# A minibinder against a DUF1353 domain-containing protein

The target was a DUF1353 domain-containing protein from a marine sediment metagenome.

Target sequence: MSSFTSPLIVKVLGKHKFELFRSFTFHVDSRYSKELIRVPKGFITDFASVPKAFWSIIPPYGKYTKAAVLHDYLYKYHGFVSGNQTISYTRKEADQLFLKAMEVLGVGRIKRWIMYQAVRRFGAKAWNK

Starting binder: MEFKEIIKEFKEIAKELGGKILTKKQAKKALKAEYGDDEDDEDFKKFLKSLDKIAMLAIRSKDGDIVLPLFFDIDPKDLPFDAEKYLQ

A model of the two together, with the target as the first chain:
Amino acid sequence: MSSFTSPLIVKVLGKHKFELFRSFTFHVDSRYSKELIRVPKGFITDFASVPKAFWSIIPPYGKYTKAAVLHDYLYKYHGFVSGNQTISYTRKEADQLFLKAMEVLGVGRIKRWIMYQAVRRFGAKAWNK
Amino acid sequence: MEFKEIIKEFKEIAKELGGKILTKKQAKKALKAEYGDDEDDEDFKKFLKSLDKIAMLAIRSKDGDIVLPLFFDIDPKDLPFDAEKYLQ
Repeated sequence: MSSFTSPLIVKVLGKHKFELFRSFTFHVDSRYSKELIRVPKGFITDFASVPKAFWSIIPPYGKYTKAAVLHDYLYKYHGFVSGNQTISYTRKEADQLFLKAMEVLGVGRIKRWIMYQAVRRFGAKAWNK
Repeated sequence: MEFKEIIKEFKEIAKELGGKILTKKQAKKALKAEYGDDEDDEDFKKFLKSLDKIAMLAIRSKDGDIVLPLFFDIDPKDLPFDAEKYLQ
């Protein structure tokens, strides 16, 4: 069963810009993957991986913020570090993980599907930054 | 996460930072003073408004930084109806 390990705690750096005060981890536990994805202390996020056009409909500040931070992290690094390995993700894999993370956080099915479609359709610019 | 656990963690972070716990009102005021030119940034206004739903508390560190324990993974309906009385 996939899960998050700790609360989201951030230091405010400016408008729309936050630095993680503590790390958090997403435990991926599916039939295809059992991974620990750690977003480290010091990671700076501005939620750029979630298209701004959708912020007025489903803002990144809410029930799913931790999932949005995780998604932003995966978009920046195209993967994550696990022990001594670097694990690569495609953009589609990162978007699928985002959908799963929102489900774990209790985001309603319609809202999480809309956000998933938003990043599938409009996320390439942020991914290639 | 239960609200008692949230308050305990707030107090532990404040102690670690040598800082003071701020109410939601104080936190919004501090953020506006530091980063806000409210007439120019609707997205920042939306962020401050979102604090009404989740981050009932903040911490101003000894060095002046604002730290927000953002418990957005807690449904607002599961939060205490009067969280501010637990500050005292």

All structures and effects on binding described here were computed, and none was measured.

## The third strand and its flanks

Step 1 made S50T+I66P in the starting binder, the initial reference. S50, in the third helix, grazed target Y61, while I66, in the third strand, shared a backbone hydrogen bond with target V12. The pair was predicted to diminish binding greatly, and no reliable complex emerged. Proline lacks an amide hydrogen and restricts the backbone, so it may have disrupted strand pairing, although S50T was not tested alone.

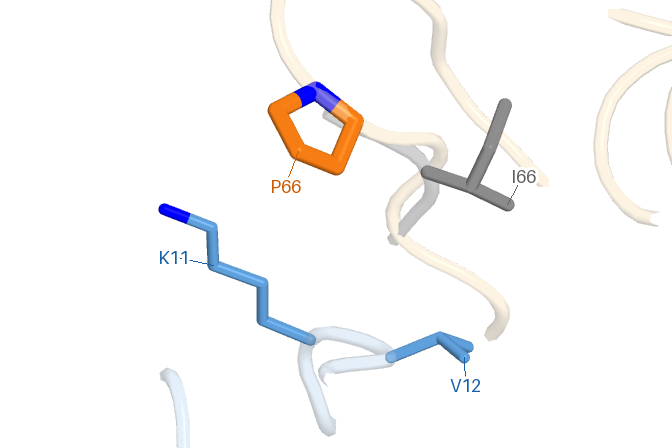
I66P near target K11 and V12, with the old side chain gray, the new one orange and target residues blue. Here and below, any dashes link polar atoms that lie close in one sampled model; some don't hold up in repeat predictions, and the text doesn't count them.

Step 2 combined I66V with F72L, replacing a loop phenylalanine that rested on target Y61, G62, K63 and T65. Predicted binding diminished. V66 kept its backbone bond, while L72 retained target G62 and T65 but exchanged Y61 and K63 for L8 and K66. A flat ring may suit this patch better than a branched chain, though the shorter residue at 66 could also have mattered.

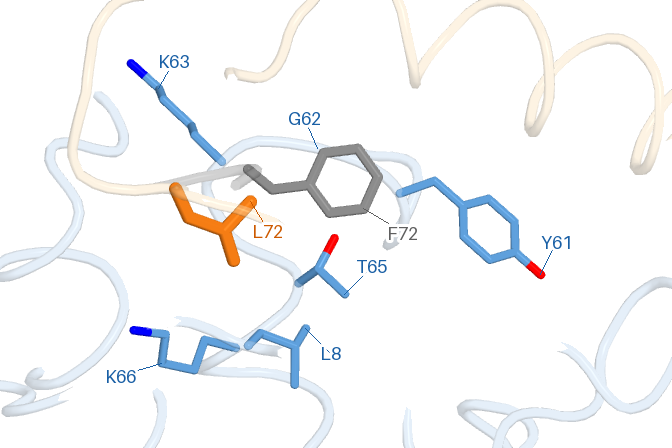
F72L among target L8, Y61, G62, K63, T65 and K66.

Step 3, L17H+F72R, changed the same phenylalanine and a first-helix leucine that lay against target F21. This too was predicted to diminish binding, and the binder's placement became uncertain. Both edits made nonpolar contact residues polar, and arginine would have brought positive charge near target K63 and K66.

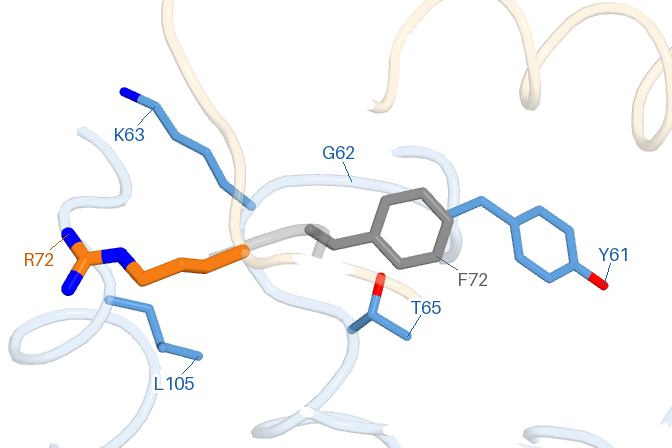
F72R near target Y61, G62, K63, T65 and L105.

Step 4 introduced I66M+L68R. Besides the bond from I66 to target V12, this involved L68, which bonded to the backbone of target V10 and leaned on V12. The model predicted greatly diminished binding and gave no dependable arrangement. A charge against these valines would be hard to solvate, making arginine the likelier cause.

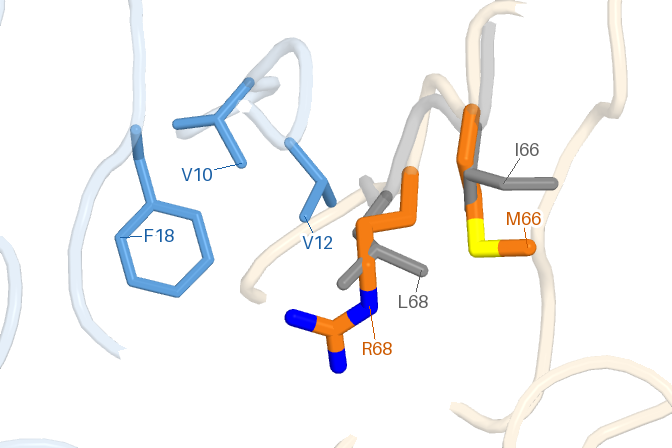
L68R and I66M near target V10, V12 and F18.

## The second helix and the strand's two faces

Step 5 was L31N+Y35H+L70V. In the second helix, L31 touched target V12, and Y35 covered V12, L13 and G14 while hydrogen bonding to the V12 backbone. Strand residue L70 paired with target L8 and packed against L8 and V10. Together the edits were predicted to diminish binding sharply, leaving no trustworthy complex. All three shrank side chains, probably stripping nonpolar cover from the target's strand.

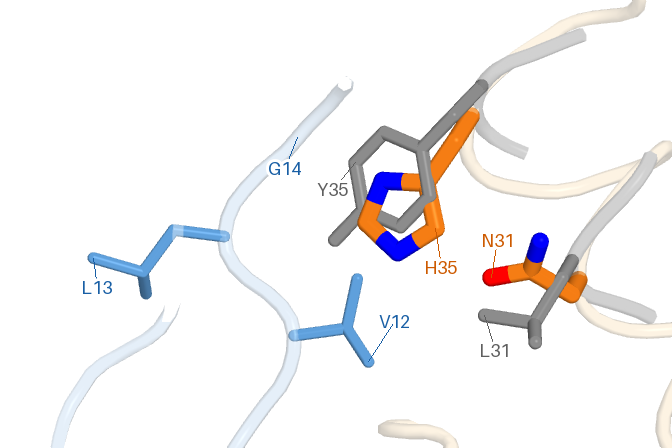
Y35H and L31N by target V12, L13 and G14, with the variant laid onto the earlier design's pose.

Step 6 made V67Y+P69S in the strand, where V67 contacted target F21 and P69 only brushed target L8 and I9. The edits were predicted to boost binding, and the variant became the reference. Y67 reached target K11 as well as F21, while S69 remained marginal. The ring's added surface, or a more regular strand without proline, may have outweighed three losses: binder M1 left target P7, binder I13 left target I9, and Y35 lost its hydrogen bond.

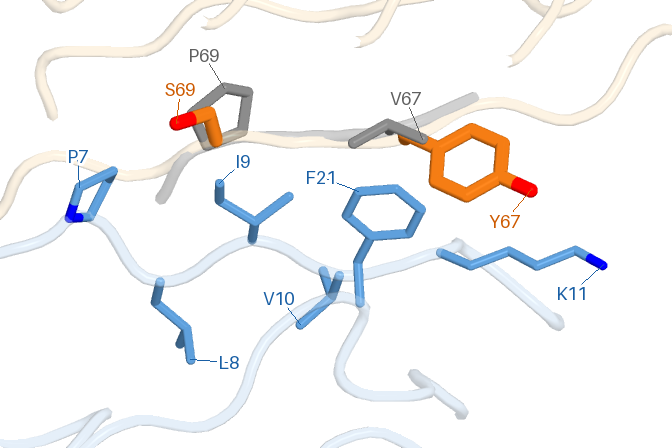
V67Y and P69S beside target P7, L8, I9, V10, K11 and F21.

Step 7 tried F44V+Y67F+L68M. F44, in the third helix, lay on target K15, Y67 on target K11 and F21, and L68 on target V12. Binding was predicted to diminish. Yet every contact survived, including the backbone bond at 68, and M68 added packing on target V10. The contacts therefore did not explain the result.

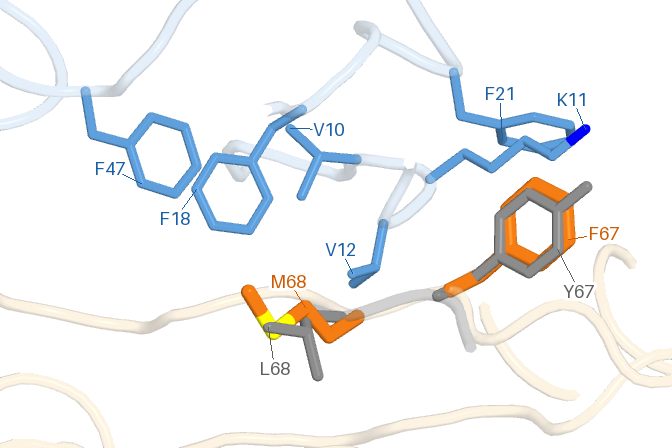
L68M and Y67F near target V10, K11, V12, F18, F21 and F47.

In step 8, S69T+L70P replaced the marginal serine and the leucine that paired with and packed on target L8. Predicted binding was essentially unchanged, so the reference stayed. P70 lost the backbone bond but touched target L8 and Y61, while T69 hydrogen bonded to the L8 backbone and met target I9. Binder S50 also gained target P59, and binder L51 and I54 gained Y61. These additions may have offset the lost pairing.

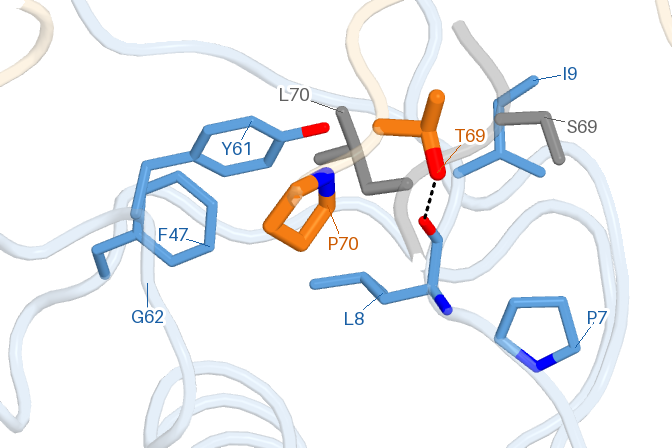
L70P and S69T near target P7, L8, I9, F47, Y61 and G62.

## Contacts around target P7, L8 and Y61

Step 9 made F47W+F71Y. The binder's F47, in the third helix, sat against target F18 and Y61, and strand residue F71 sat on target P7. This combination was predicted to boost binding and became the reference. Both new rings kept the same partners. Tryptophan may have covered the aromatic patch more fully, but the contacts did not show which edit helped.

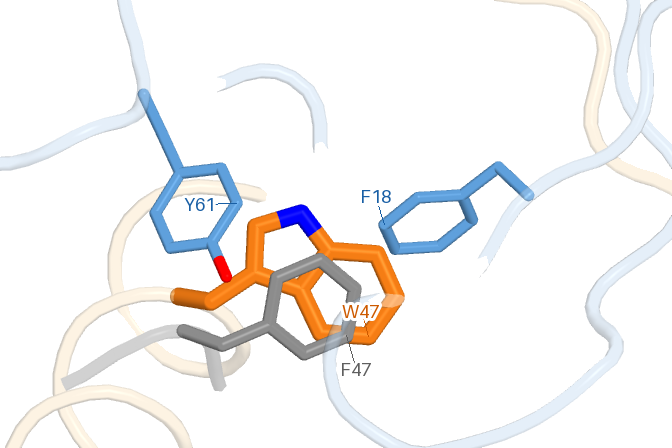
F47W against target F18 and Y61.

Step 10 introduced E16M+D65T+L70K. E16, in the first helix, formed a salt bridge with target R22, strand residue D65 formed one with target K11, and L70 still paired with target L8. The prediction was for diminished binding. Both bridges vanished, with M16 finding no steady partner and T65 merely packing on K11. K70 lost the backbone bond and only skimmed target P7 and L8. Binder D43 and F72 also left target W55 and T65, respectively, so several causes were possible.

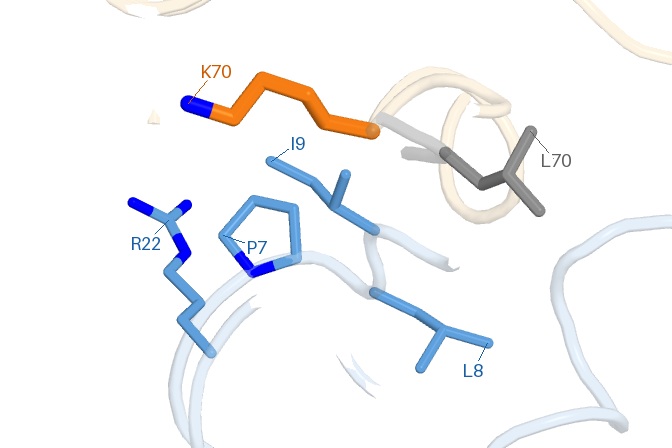
L70K near target P7, L8, I9 and R22.

Step 11 made just D65T+L70K, altering the partners of target K11 and L8 while leaving E16 alone. It was again predicted to diminish binding, so E16M was not needed for a decline. K70 kept the backbone bond but did not pack on L8, and T65 touched K11 without a salt bridge. Binder D43 left target W55, and Y71 left target P7. Backbone pairing alone was apparently insufficient.

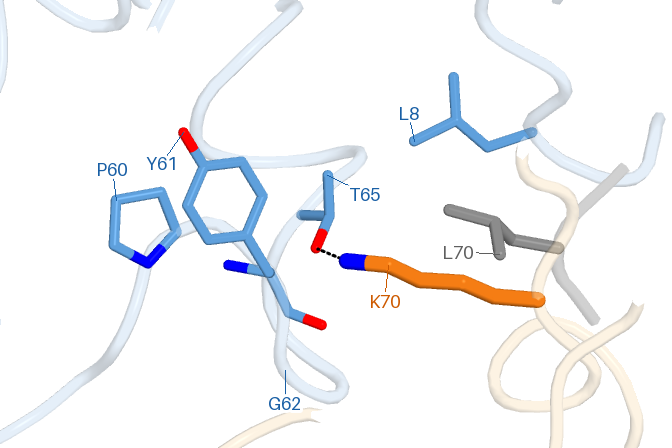
L70K near target L8, P60, Y61, G62 and T65.

Step 12 paired the replacement of target L8's partner with an edit to a first-helix residue lacking steady target contact, giving K4E+L70K. Predicted binding diminished here as well. E4 still had no partner, and the binder docked differently, with K70 just reaching target V12 and L13. As the edit shared by steps 10 to 12, L70K was the probable cause, placing charge on a nonpolar patch.

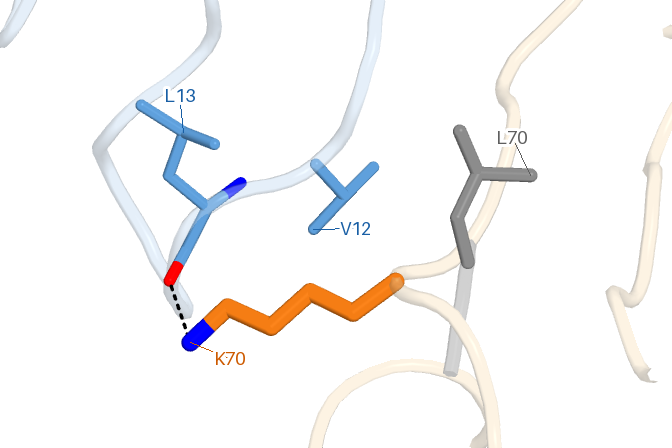
L70K near target V12 and L13, with the old binder laid onto the new pose.

## The helices, loops and strand edges

Step 13 was I13L+F44Y. Binder I13, in the first helix, touched target F21 and R22, and F44 touched target K15. The edits left predicted binding about level and were not retained. L13 kept target F21 and exchanged R22 for I9, while Y44 stayed on K15. Both positions seemed to accept a close chemical relative.

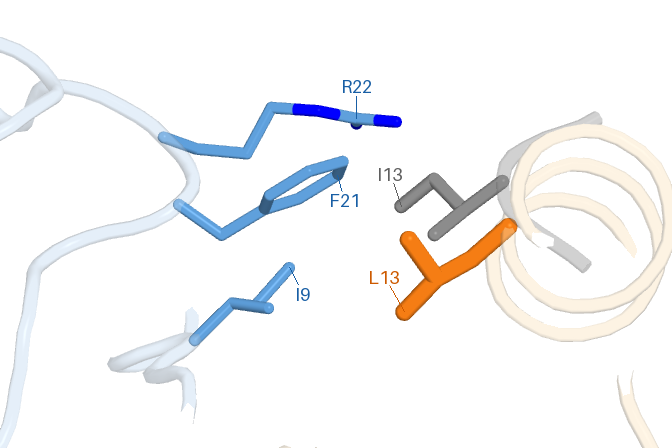
Binder edit I13L by target I9, F21 and R22.

Step 14, D38Y+L70M, changed a loop aspartate that formed a salt bridge with target K15, along with the leucine on target L8. No appreciable change in binding was predicted, and the reference stood. Y38 made no steady contact, whereas M70 kept the backbone bond and packed on target L8 and V10. Methionine apparently supplied the nonpolar surface that lysine had not. The bridge was either dispensable or compensated.

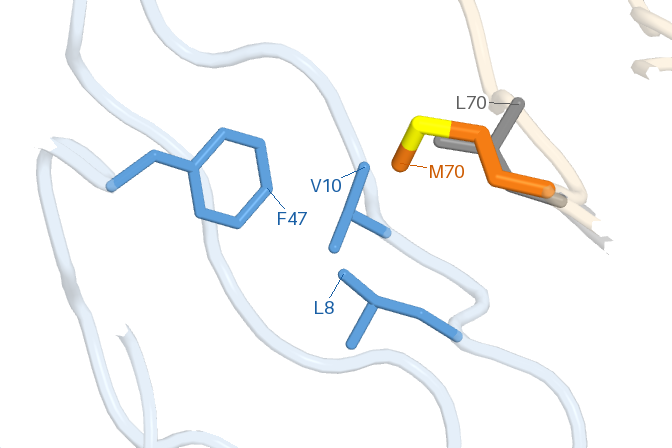
L70M beside target L8, V10 and F47.

Step 15 made E9M+Y35E+Y71M. E9, in the first helix, had a salt bridge to target R22, Y35 spanned target V12 through K15, and Y71 covered target P7. The set was predicted to diminish binding greatly. The binder adopted another orientation, with M9 on target V12, G14 and K15, E35 only brushing R22, and M71 without a partner. Losing two rings and a bridge probably removed anchors for the original orientation.

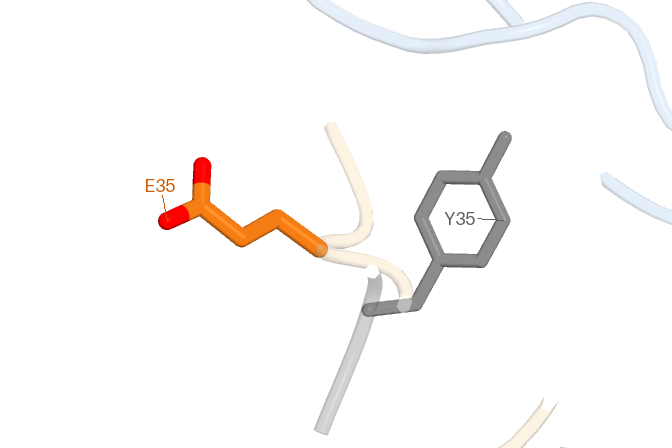
Y35E with the old binder laid onto the new pose, where no target residue is close enough to be drawn.

Step 16 tried D37H+D65S. Loop residue D37 had no steady target contact, while D65 bridged to target K11. Predicted binding held roughly constant, and neither edit was kept. H37 remained uninvolved, and S65 touched K11 without the charge pair. That bridge thus seemed expendable, which further implicated L70K in steps 10 and 11.

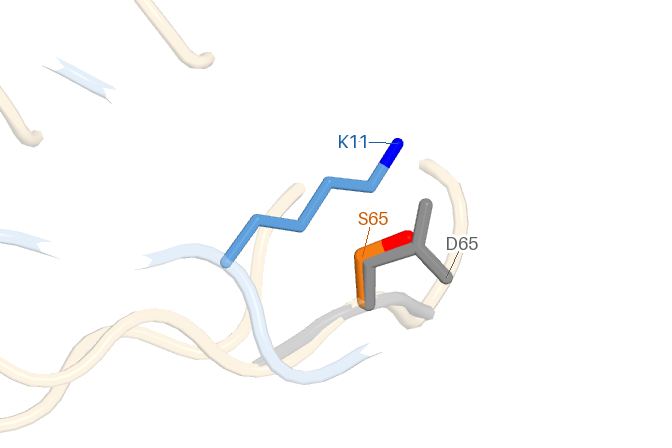
D65S next to target K11.

Step 17, E16Q+Y35R, replaced the glutamate bridging to target R22 and the tyrosine lying along target V12 to K15. A large drop in binding was predicted, with no credible placement of the binder. Arginine near target K15 could have been repelled, and glutamine could not form the bridge. All three replacements of Y35 had accompanied large declines, suggesting that its ring mattered, though none was tested alone.

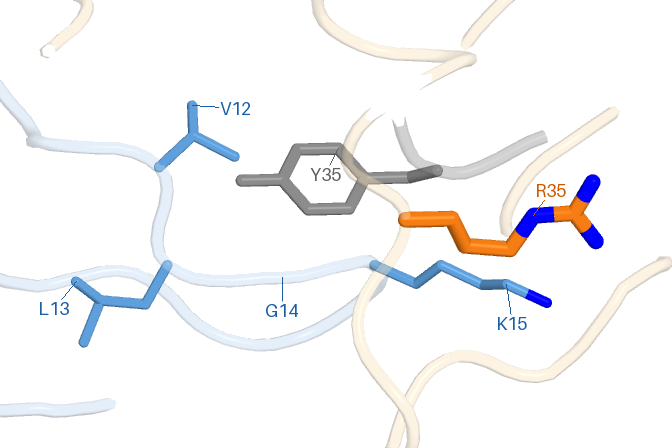
Y35R by target V12, L13, G14 and K15, with the variant laid onto the earlier design's pose.

## The third helix and the strand's end

Step 18 introduced D43S+S69I+F72Y. In this reference, third-helix residue D43 touched target W55, S69 touched target I9, and F72 touched target L8, G62 and T65. The trio was predicted to boost binding and became the reference. S43 kept W55, hydrogen bonded to target H16 and made a backbone hydrogen bond to target Y61. I69 covered target P7 and I9, and Y72 added target K66, although binder I13 left target F21. The new bonds and a nonpolar, strand-favoring isoleucine could each have contributed.

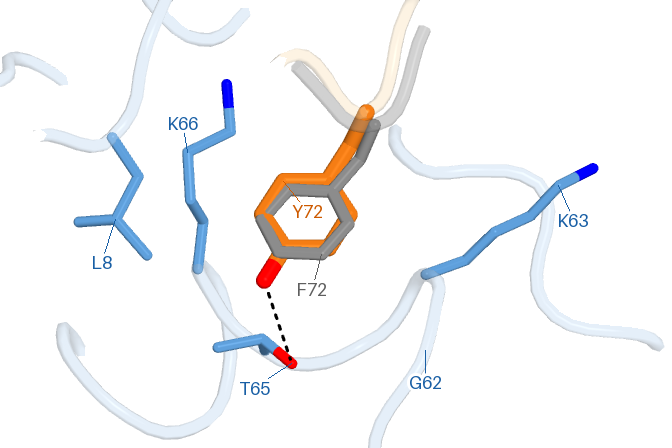
F72Y among target L8, G62, K63, T65 and K66.

Step 19 made K46I+W47I in the third helix, where both residues lay against target Y61 and W47 also met target F18. The pair was predicted to diminish binding. Both isoleucines contacted target W55 and P60, and I47 kept Y61 but lost F18. Binder Y35 left target V12, L13 and G14 for H16 and Y61, while binder E34 met V12. Removing the large ring may have let the helices shift, displacing Y35.

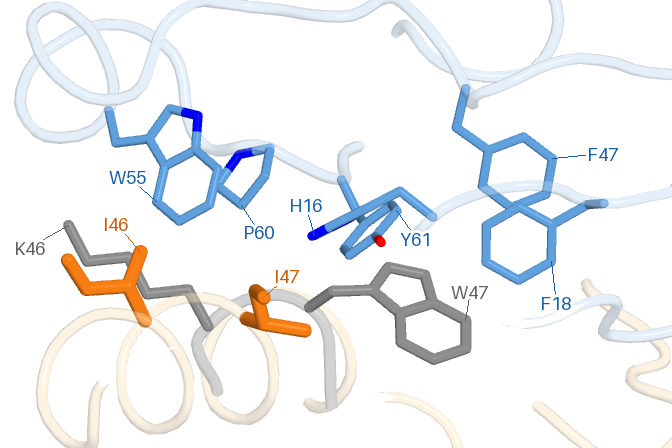
Binder edits W47I and K46I near target H16, F18, F47, W55, P60 and Y61.

## What the target asks of a binder

The best design came from step 18 and carried D43S+F47W+V67Y+P69I+F71Y+F72Y relative to the start. It was predicted to bind far better than the starting binder, with a confidently modelled interface.

Final binder: MEFKEIIKEFKEIAKELGGKILTKKQAKKALKAEYGDDEDDESFKKWLKSLDKIAMLAIRSKDGDIYLILYYDIDPKDLPFDAEKYLQ

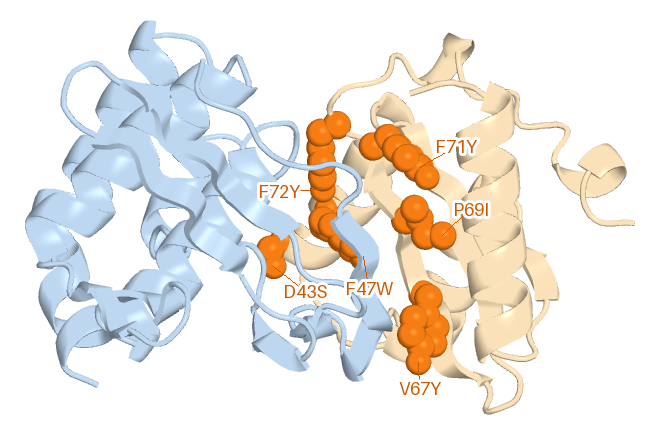
The whole final complex, with the target pale blue, the binder pale orange and side chains that differ from the start as orange spheres.

The predictions favored a binder strand whose backbone at 66, 68 and 70 paired with target V12, V10 and L8. Its preferred side chains were nonpolar or aromatic: leucine at 68, isoleucine at 69, leucine or methionine at 70, and tyrosine at 67, 71 and 72, covering target F21, P7 and the G62 to K66 patch, respectively.

Around this strand, they favored binder Y35 along target V12 to K15, W47 against target F18 and Y61, a small polar residue at 43 near target H16, and leucines at 17 and 31. Exposed salt bridges from binder D38 and D65 appeared more negotiable.

The predictions argued against proline at 66, positive charge at 68, 70 or 72, and loss of the rings at 35, 47 or 72. Because every step combined edits, these preferences remained inferences about individual positions.